Designing an antibody against a Bifidobacterium helix-turn-helix protein

A lysine sits in a loop between helices of the target, a helix-turn-helix domain-containing protein from Bifidobacterium, and side chains from both halves of an antibody Fv gather around it. Nothing here rests on binding measurements: structures and outcomes alike are computed.

Target sequence: MDSMKYSATVAKRVDKALSSAKFSVSEASEKSGIPRVTLTRRLRYPASSPFTVRELHQIAEAIGCDVSEFFIRDKKS

Starting Fv: VH: QVQLKESGPGLVAPSQSLSITCTVSGFSLTRYPISWIRQPPGKGLEWLGVIYLKSGGDYNSAFLSRLSISKDNSKSQVFLKMNSLQTDDTAIYYCVRLEGPGYDVWGAGTTVTVSS VL: DVLMTQTPLSLPVSLGDQASISCRSSQSLDKDDIHNHLEWYLQKPGQSPQLLIYKVSNRASGVPDRFSGSGSGTDFTLKINRVEAEDLGLYYCFQANSRPWTFGGGTKLEIK

Numbering runs sequentially along each chain, not by an antibody scheme. Binder residues are labelled heavy or light, and all others belong to the target. The lysine is K22. At the start it forms a salt bridge with light E39 and is surrounded by light H37, light A96, light W101 and heavy L98. Farther out, light CDR-L1 reaches D15, S19 and V25, while heavy CDR-H2 meets F23, K31 and G64. Each trial alters the current lead, initially this design, and is compared with it.

Trial 1 is light D33F, and the model says it leaves the interface about as strong as before. The aspartate, in CDR-L1, only grazes S24 and V25. The phenylalanine rests against S24, and neighbouring light D32 gains a salt bridge with R36, but these additions bring no clear benefit. The swap is not kept.

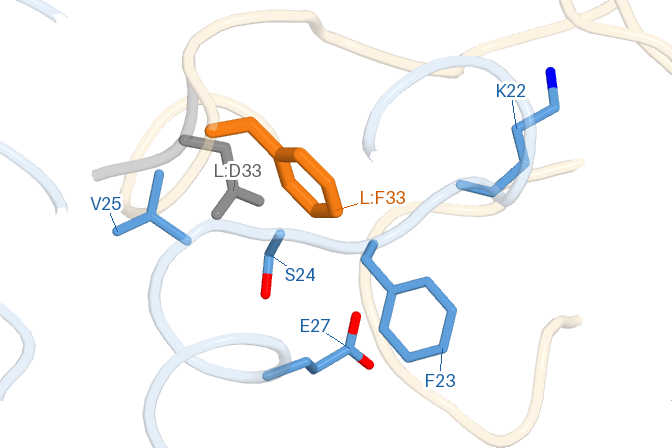
Light D33F near target K22, F23, S24, V25 and E27, with the old side chain gray, the new one orange and the target's residues blue. Only one of the repeated predictions is pictured each time, with dashes for its possible hydrogen bonds; the text goes by what most predictions agree on, which may be fewer bonds.

Trial 2 pairs light H37F with light R99M. With both in place, predicted binding falls. The histidine lies against S19 and hydrogen bonds to K22. The arginine, in CDR-L3, bonds to the backbone of A21 and K22, leans on F23 and forms a salt bridge with E27. Neither replacement can supply those polar bonds, a plausible cause, but the variant has no reliable placement and the blame cannot be divided.

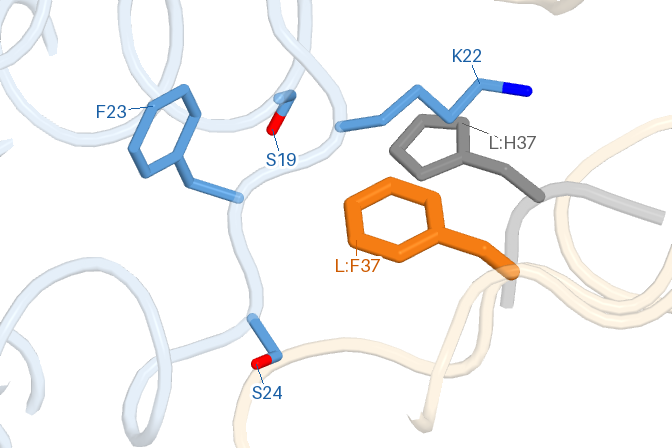
Light H37F beside target S19, K22, F23 and S24.

Trial 3, heavy Y52P with heavy K54V, is likely to be detrimental to binding relative to the current lead. In CDR-H2, the tyrosine covers F23 and the lysine makes a backbone-to-backbone hydrogen bond with G64. Proline removes the aromatic ring, and both new residues restrict the backbone, so the loop may fit less well. The model cannot dock this variant with confidence.

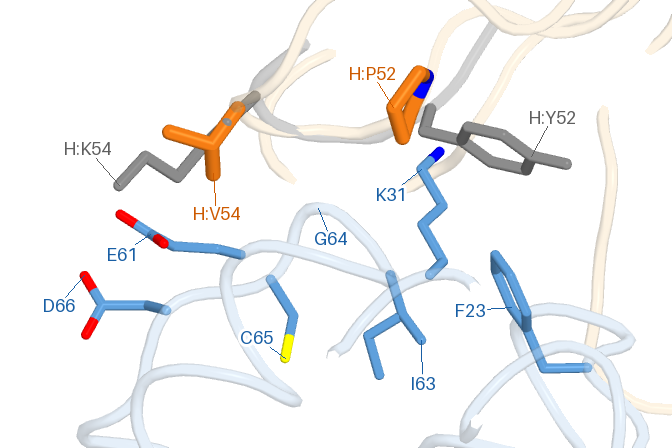
Heavy Y52P and heavy K54V with target F23, K31 and G64 among the surrounding residues.

Trial 4 is the light D33S and light N97S variant, predicted to bring neither gain nor loss. Light S33 brushes R44 instead of S24 and V25, while light S97 keeps only a faint touch on S24, much like the asparagine. Marginal contacts replace marginal contacts, and the lead stands.

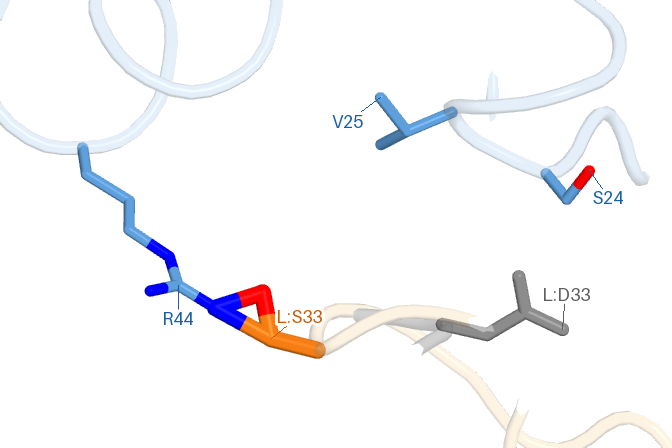
Light D33S near target S24, V25 and R44.

Trial 5 combines heavy D58W and light R99N, and the model says they weaken the interface. The aspartate pairs with K31 and the arginine with E27, so both swaps remove a salt-bridging charge. Either loss could matter, and no trustworthy pose emerges to show what the new side chains do.

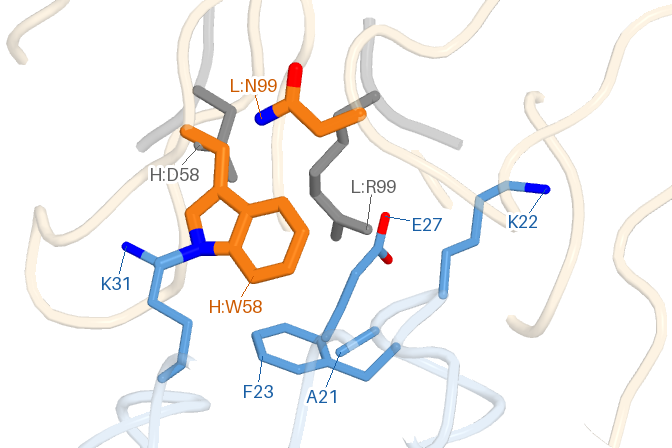
Heavy D58W and light R99N with target A21, K22, F23, E27 and K31.

Trial 6 brings light I34E and light R99W. With these in place, predicted binding falls sharply. The isoleucine sits against V25 and L43, a greasy patch that should suit a carboxylate poorly, and tryptophan cannot reproduce the arginine's charge pairing with E27. Again the placement is uncertain. Every replacement of light R99 has fared badly, though always alongside another swap.

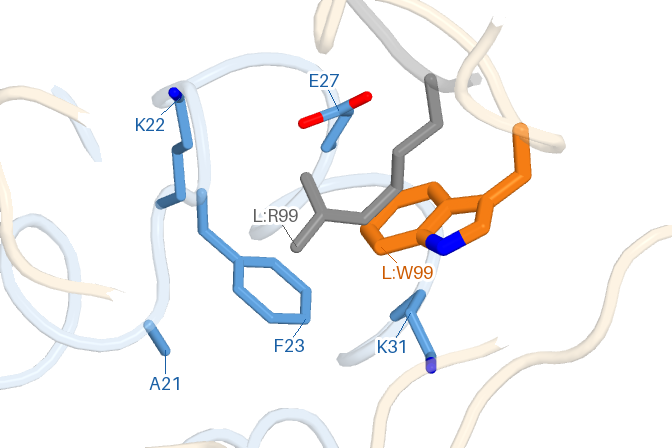
Light R99W beside target A21, K22, F23, E27 and K31.

Trial 7, heavy K54E alone, is likely to harm binding relative to the current lead. Glutamate could in principle keep the lysine's backbone bond with G64, but it reverses the charge near the acidic E61 and D66. Repulsion is a reasonable inference, although there is no dependable pose to confirm it.

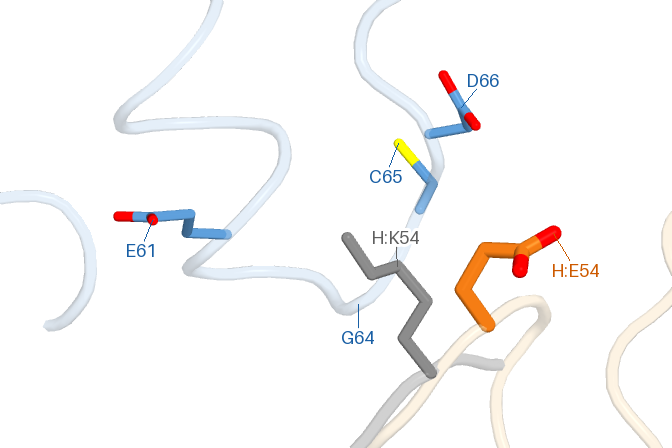
Heavy K54E near target E61, G64, C65 and D66.

Trial 8 is the light D33E and light H37Y variant, predicted to bind better. Where aspartate hardly reaches the target, the longer glutamate lies against V25 and hydrogen bonds to the backbone of V25 and S26 and to the S26 side chain. The tyrosine stays against S19 and K22 but trades the histidine's bond to K22 for one to S19. Light D32 gains a salt bridge with R36, while heavy P101 loses its backbone bond to K22. Extra reach may help at both positions, and the pair becomes the current lead.

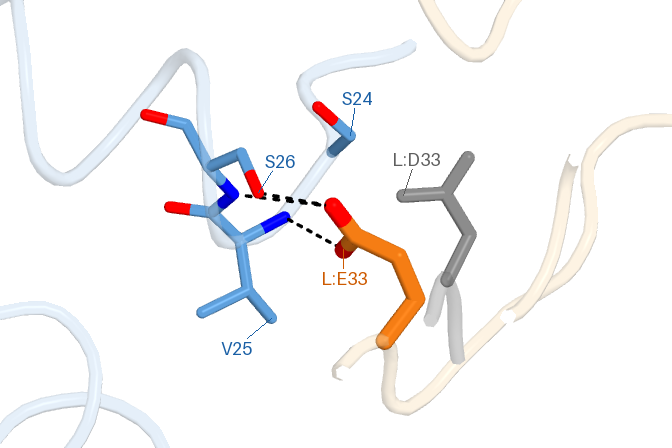
Light D33E with target S24, V25 and S26.

Trial 9 joins heavy K54R to light E39L, and the model says the interface weakens. In the current lead, heavy K54 holds G64 and also forms a salt bridge with D66, and arginine preserves both. Leucine, however, gives up the salt bridge from light E39 to K22 and scarcely meets the lysine. Removing a countercharge from an enclosed lysine is the likelier cause, though neither swap is tested alone.

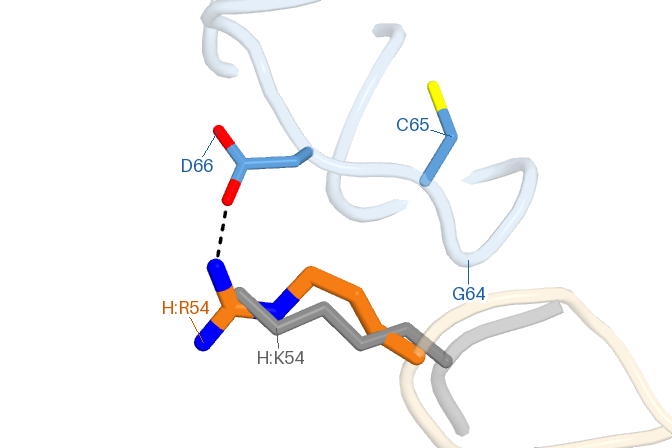
Heavy K54R beside target G64, C65 and D66.

Trial 10 changes CDR-L3 with light N97A and light S98D. With them in place, predicted binding falls. In the lead, the asparagine's backbone bonds to S24 and the serine skims E27, but neither replacement keeps a steady contact. Across the site, heavy Y52 leaves F23 and heavy K54 loses G64. An added acid near E27 may shift the whole fit, or the asparagine may be needed to support its loop.

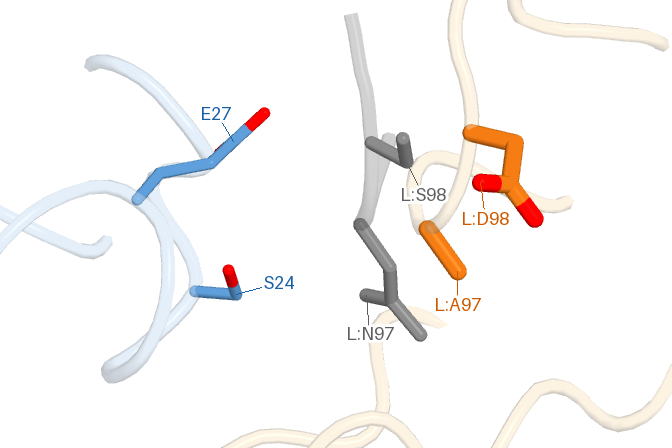
Light N97A and light S98D near target S24 and E27.

Trial 11, light Y37H, restores the original residue and is likely to be detrimental to binding relative to the current lead. Histidine recovers the bond to K22, as do the backbones of heavy G100 and heavy P101. However, the bond to S19 goes, light E33 slips off V25 and light I34 leaves R44. This isolates a contribution from the tyrosine, which stays, perhaps because it seats CDR-L1 better.

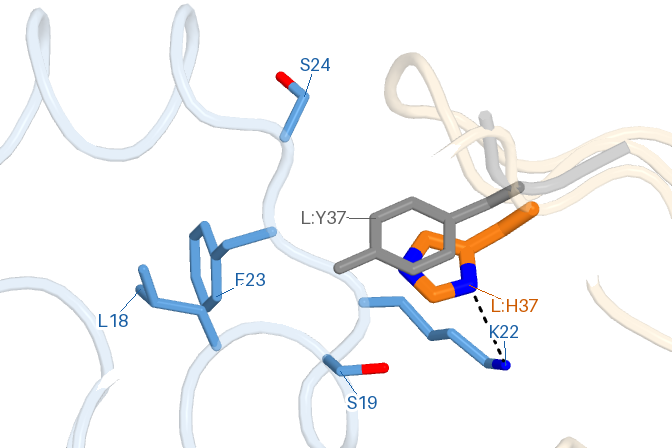
Light Y37H among target L18, S19, K22, F23 and S24.

Trial 12 is the heavy P33T and light S98T variant, with no real gain or loss predicted. The proline, in CDR-H1, just brushes S20 and A21, the serine is similarly remote from E27, and neither threonine settles on the target. Heavy K54 also loses its salt bridge with D66, which suggests that this pairing is dispensable. The lead is unchanged.

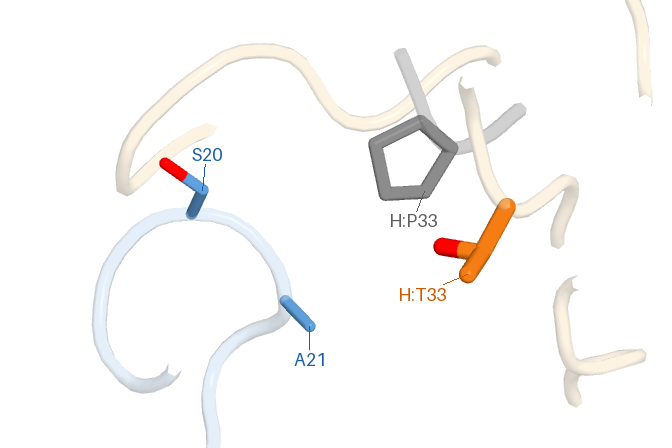
Heavy P33T near target S20 and A21.

Trial 13 is heavy L98T, in CDR-H3, and the model says it strengthens the interface. Leucine touches A21 and K22, whereas threonine touches only K22. The gains lie nearby: heavy D104 forms a salt bridge with K22, light Y37 bonds to the F23 backbone and heavy Y52 reaches G64. A smaller, more polar neighbour apparently lets the lysine reach another acid. This becomes the current lead.

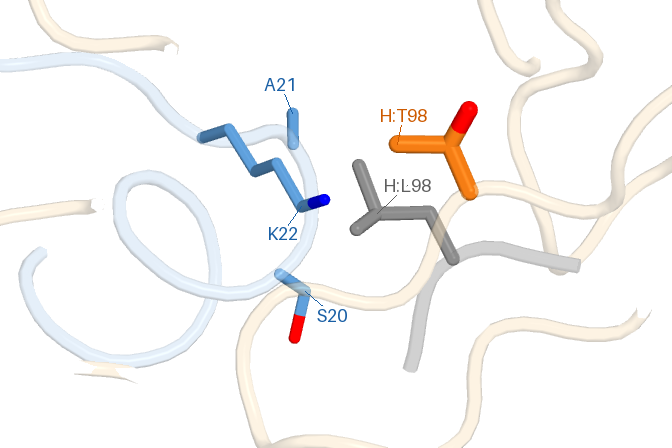
Heavy L98T beside target S20, A21 and K22.

Trial 14 is heavy D58Y. With it in place, predicted binding falls steeply. The salt bridge with K31 disappears, and the tyrosine finds no lasting contact. Heavy Y52 also comes away from I63 and G64, and light R99 loses its bond to the K22 backbone. Since this swap stands alone, it suggests that the small acid anchors this side of the interface in a way that an aromatic ring cannot.

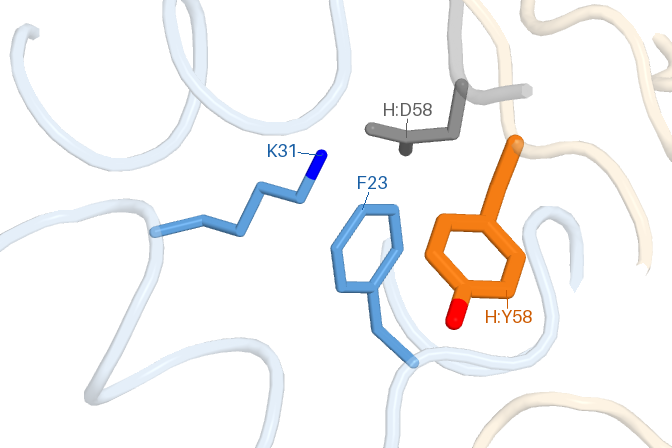
Heavy D58Y near target F23 and K31.

Trial 15, heavy S55T with light Y37N, is likely to be very detrimental to binding relative to the current lead. Serine and threonine both merely graze G64. The tyrosine spans S19, K22 and F23 and bonds to the F23 backbone, while the short asparagine hardly reaches K22 and F23. The bridge from heavy D104 to K22 goes too. The lost ring is the probable cause, consistent with the histidine result.

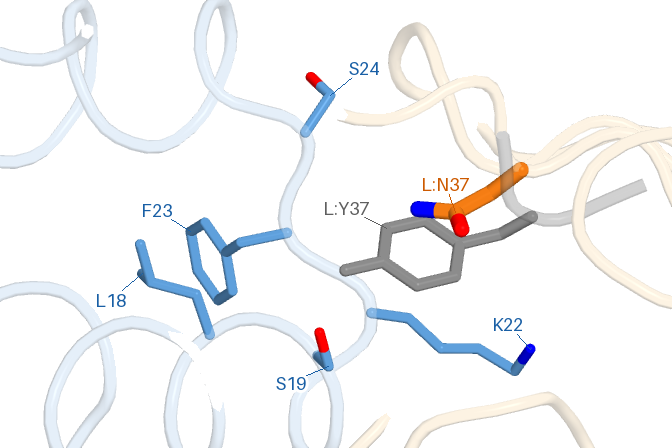
Light Y37N among target L18, S19, K22, F23 and S24.

Trial 16 is the light A96F variant, predicted to bind far worse. Alanine and phenylalanine both contact K22, but with the ring present the lysine loses heavy T98 and its salt bridge with heavy D104. New contacts from heavy L53 to G64 and C65 do not compensate. The bulk seems to crowd the pocket around the lysine.

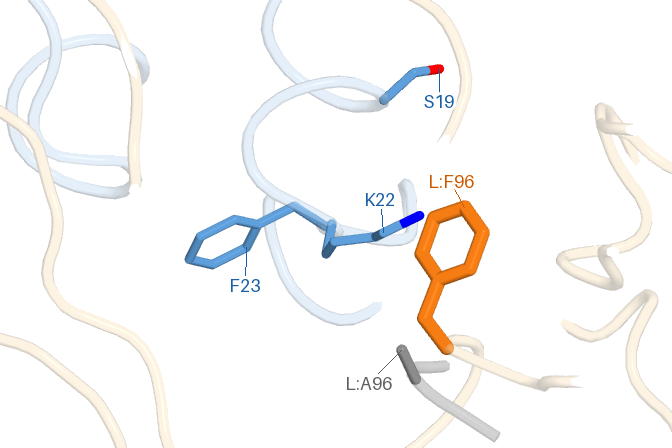
Light A96F beside target S19, K22 and F23.

Trial 17 combines heavy P101E and light N97Q, and the model says they strengthen the interface. Glutamine keeps the backbone bond to S24 and adds close contact with that residue. Neither proline nor glutamate at heavy 101 holds the target steadily, so the contacts explain nothing there, and the credit cannot be split. Both swaps are carried forward.

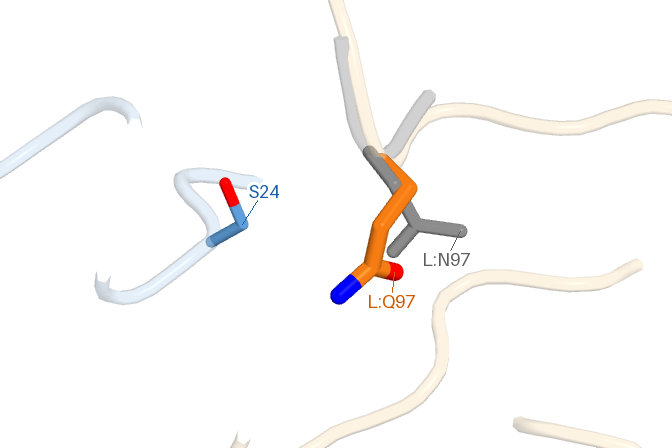
Light N97Q next to target S24.

This design is the overall best. It carries heavy L98T, heavy P101E, light D33E, light H37Y and light N97Q, and is predicted to bind far better than the start, with a confidently modelled interface.

Final Fv: VH: QVQLKESGPGLVAPSQSLSITCTVSGFSLTRYPISWIRQPPGKGLEWLGVIYLKSGGDYNSAFLSRLSISKDNSKSQVFLKMNSLQTDDTAIYYCVRTEGEGYDVWGAGTTVTVSS VL: DVLMTQTPLSLPVSLGDQASISCRSSQSLDKDEIHNYLEWYLQKPGQSPQLLIYKVSNRASGVPDRFSGSGSGTDFTLKINRVEAEDLGLYYCFQAQSRPWTFGGGTKLEIK

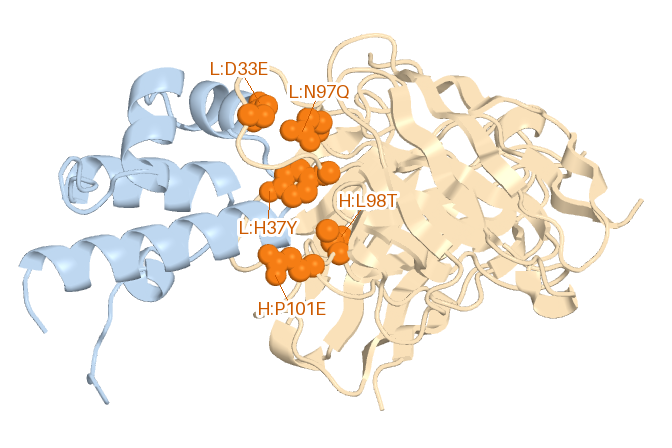
The whole final complex, with the target pale blue, the binder pale orange and the side chains that differ from the start as orange spheres.

For this target, the predictions favor an uncrowded, acidic pocket for K22. Light E39 and heavy D104 supply the charge, light W101 lines the pocket, and its other neighbours are best kept modest, with alanine at light 96 and threonine at heavy 98. At light 37 they favor tyrosine, which stretches from S19 to F23 and can hydrogen bond.

Around the pocket, they favor an aspartate at heavy 58 for K31 and, on the evidence of paired swaps, an arginine at light 99 for E27 and the loop backbone. Paired swaps also support an aromatic at heavy 52 against F23, a hydrophobe at light 34 against V25 and L43, and longer polar side chains along S24 to S26, namely glutamate at light 33 and glutamine at light 97. The changes they disfavor are bulk at light 96, a smaller residue at light 37, an acid at heavy 54, and uncharged replacements for the partners of K22, E27 and K31.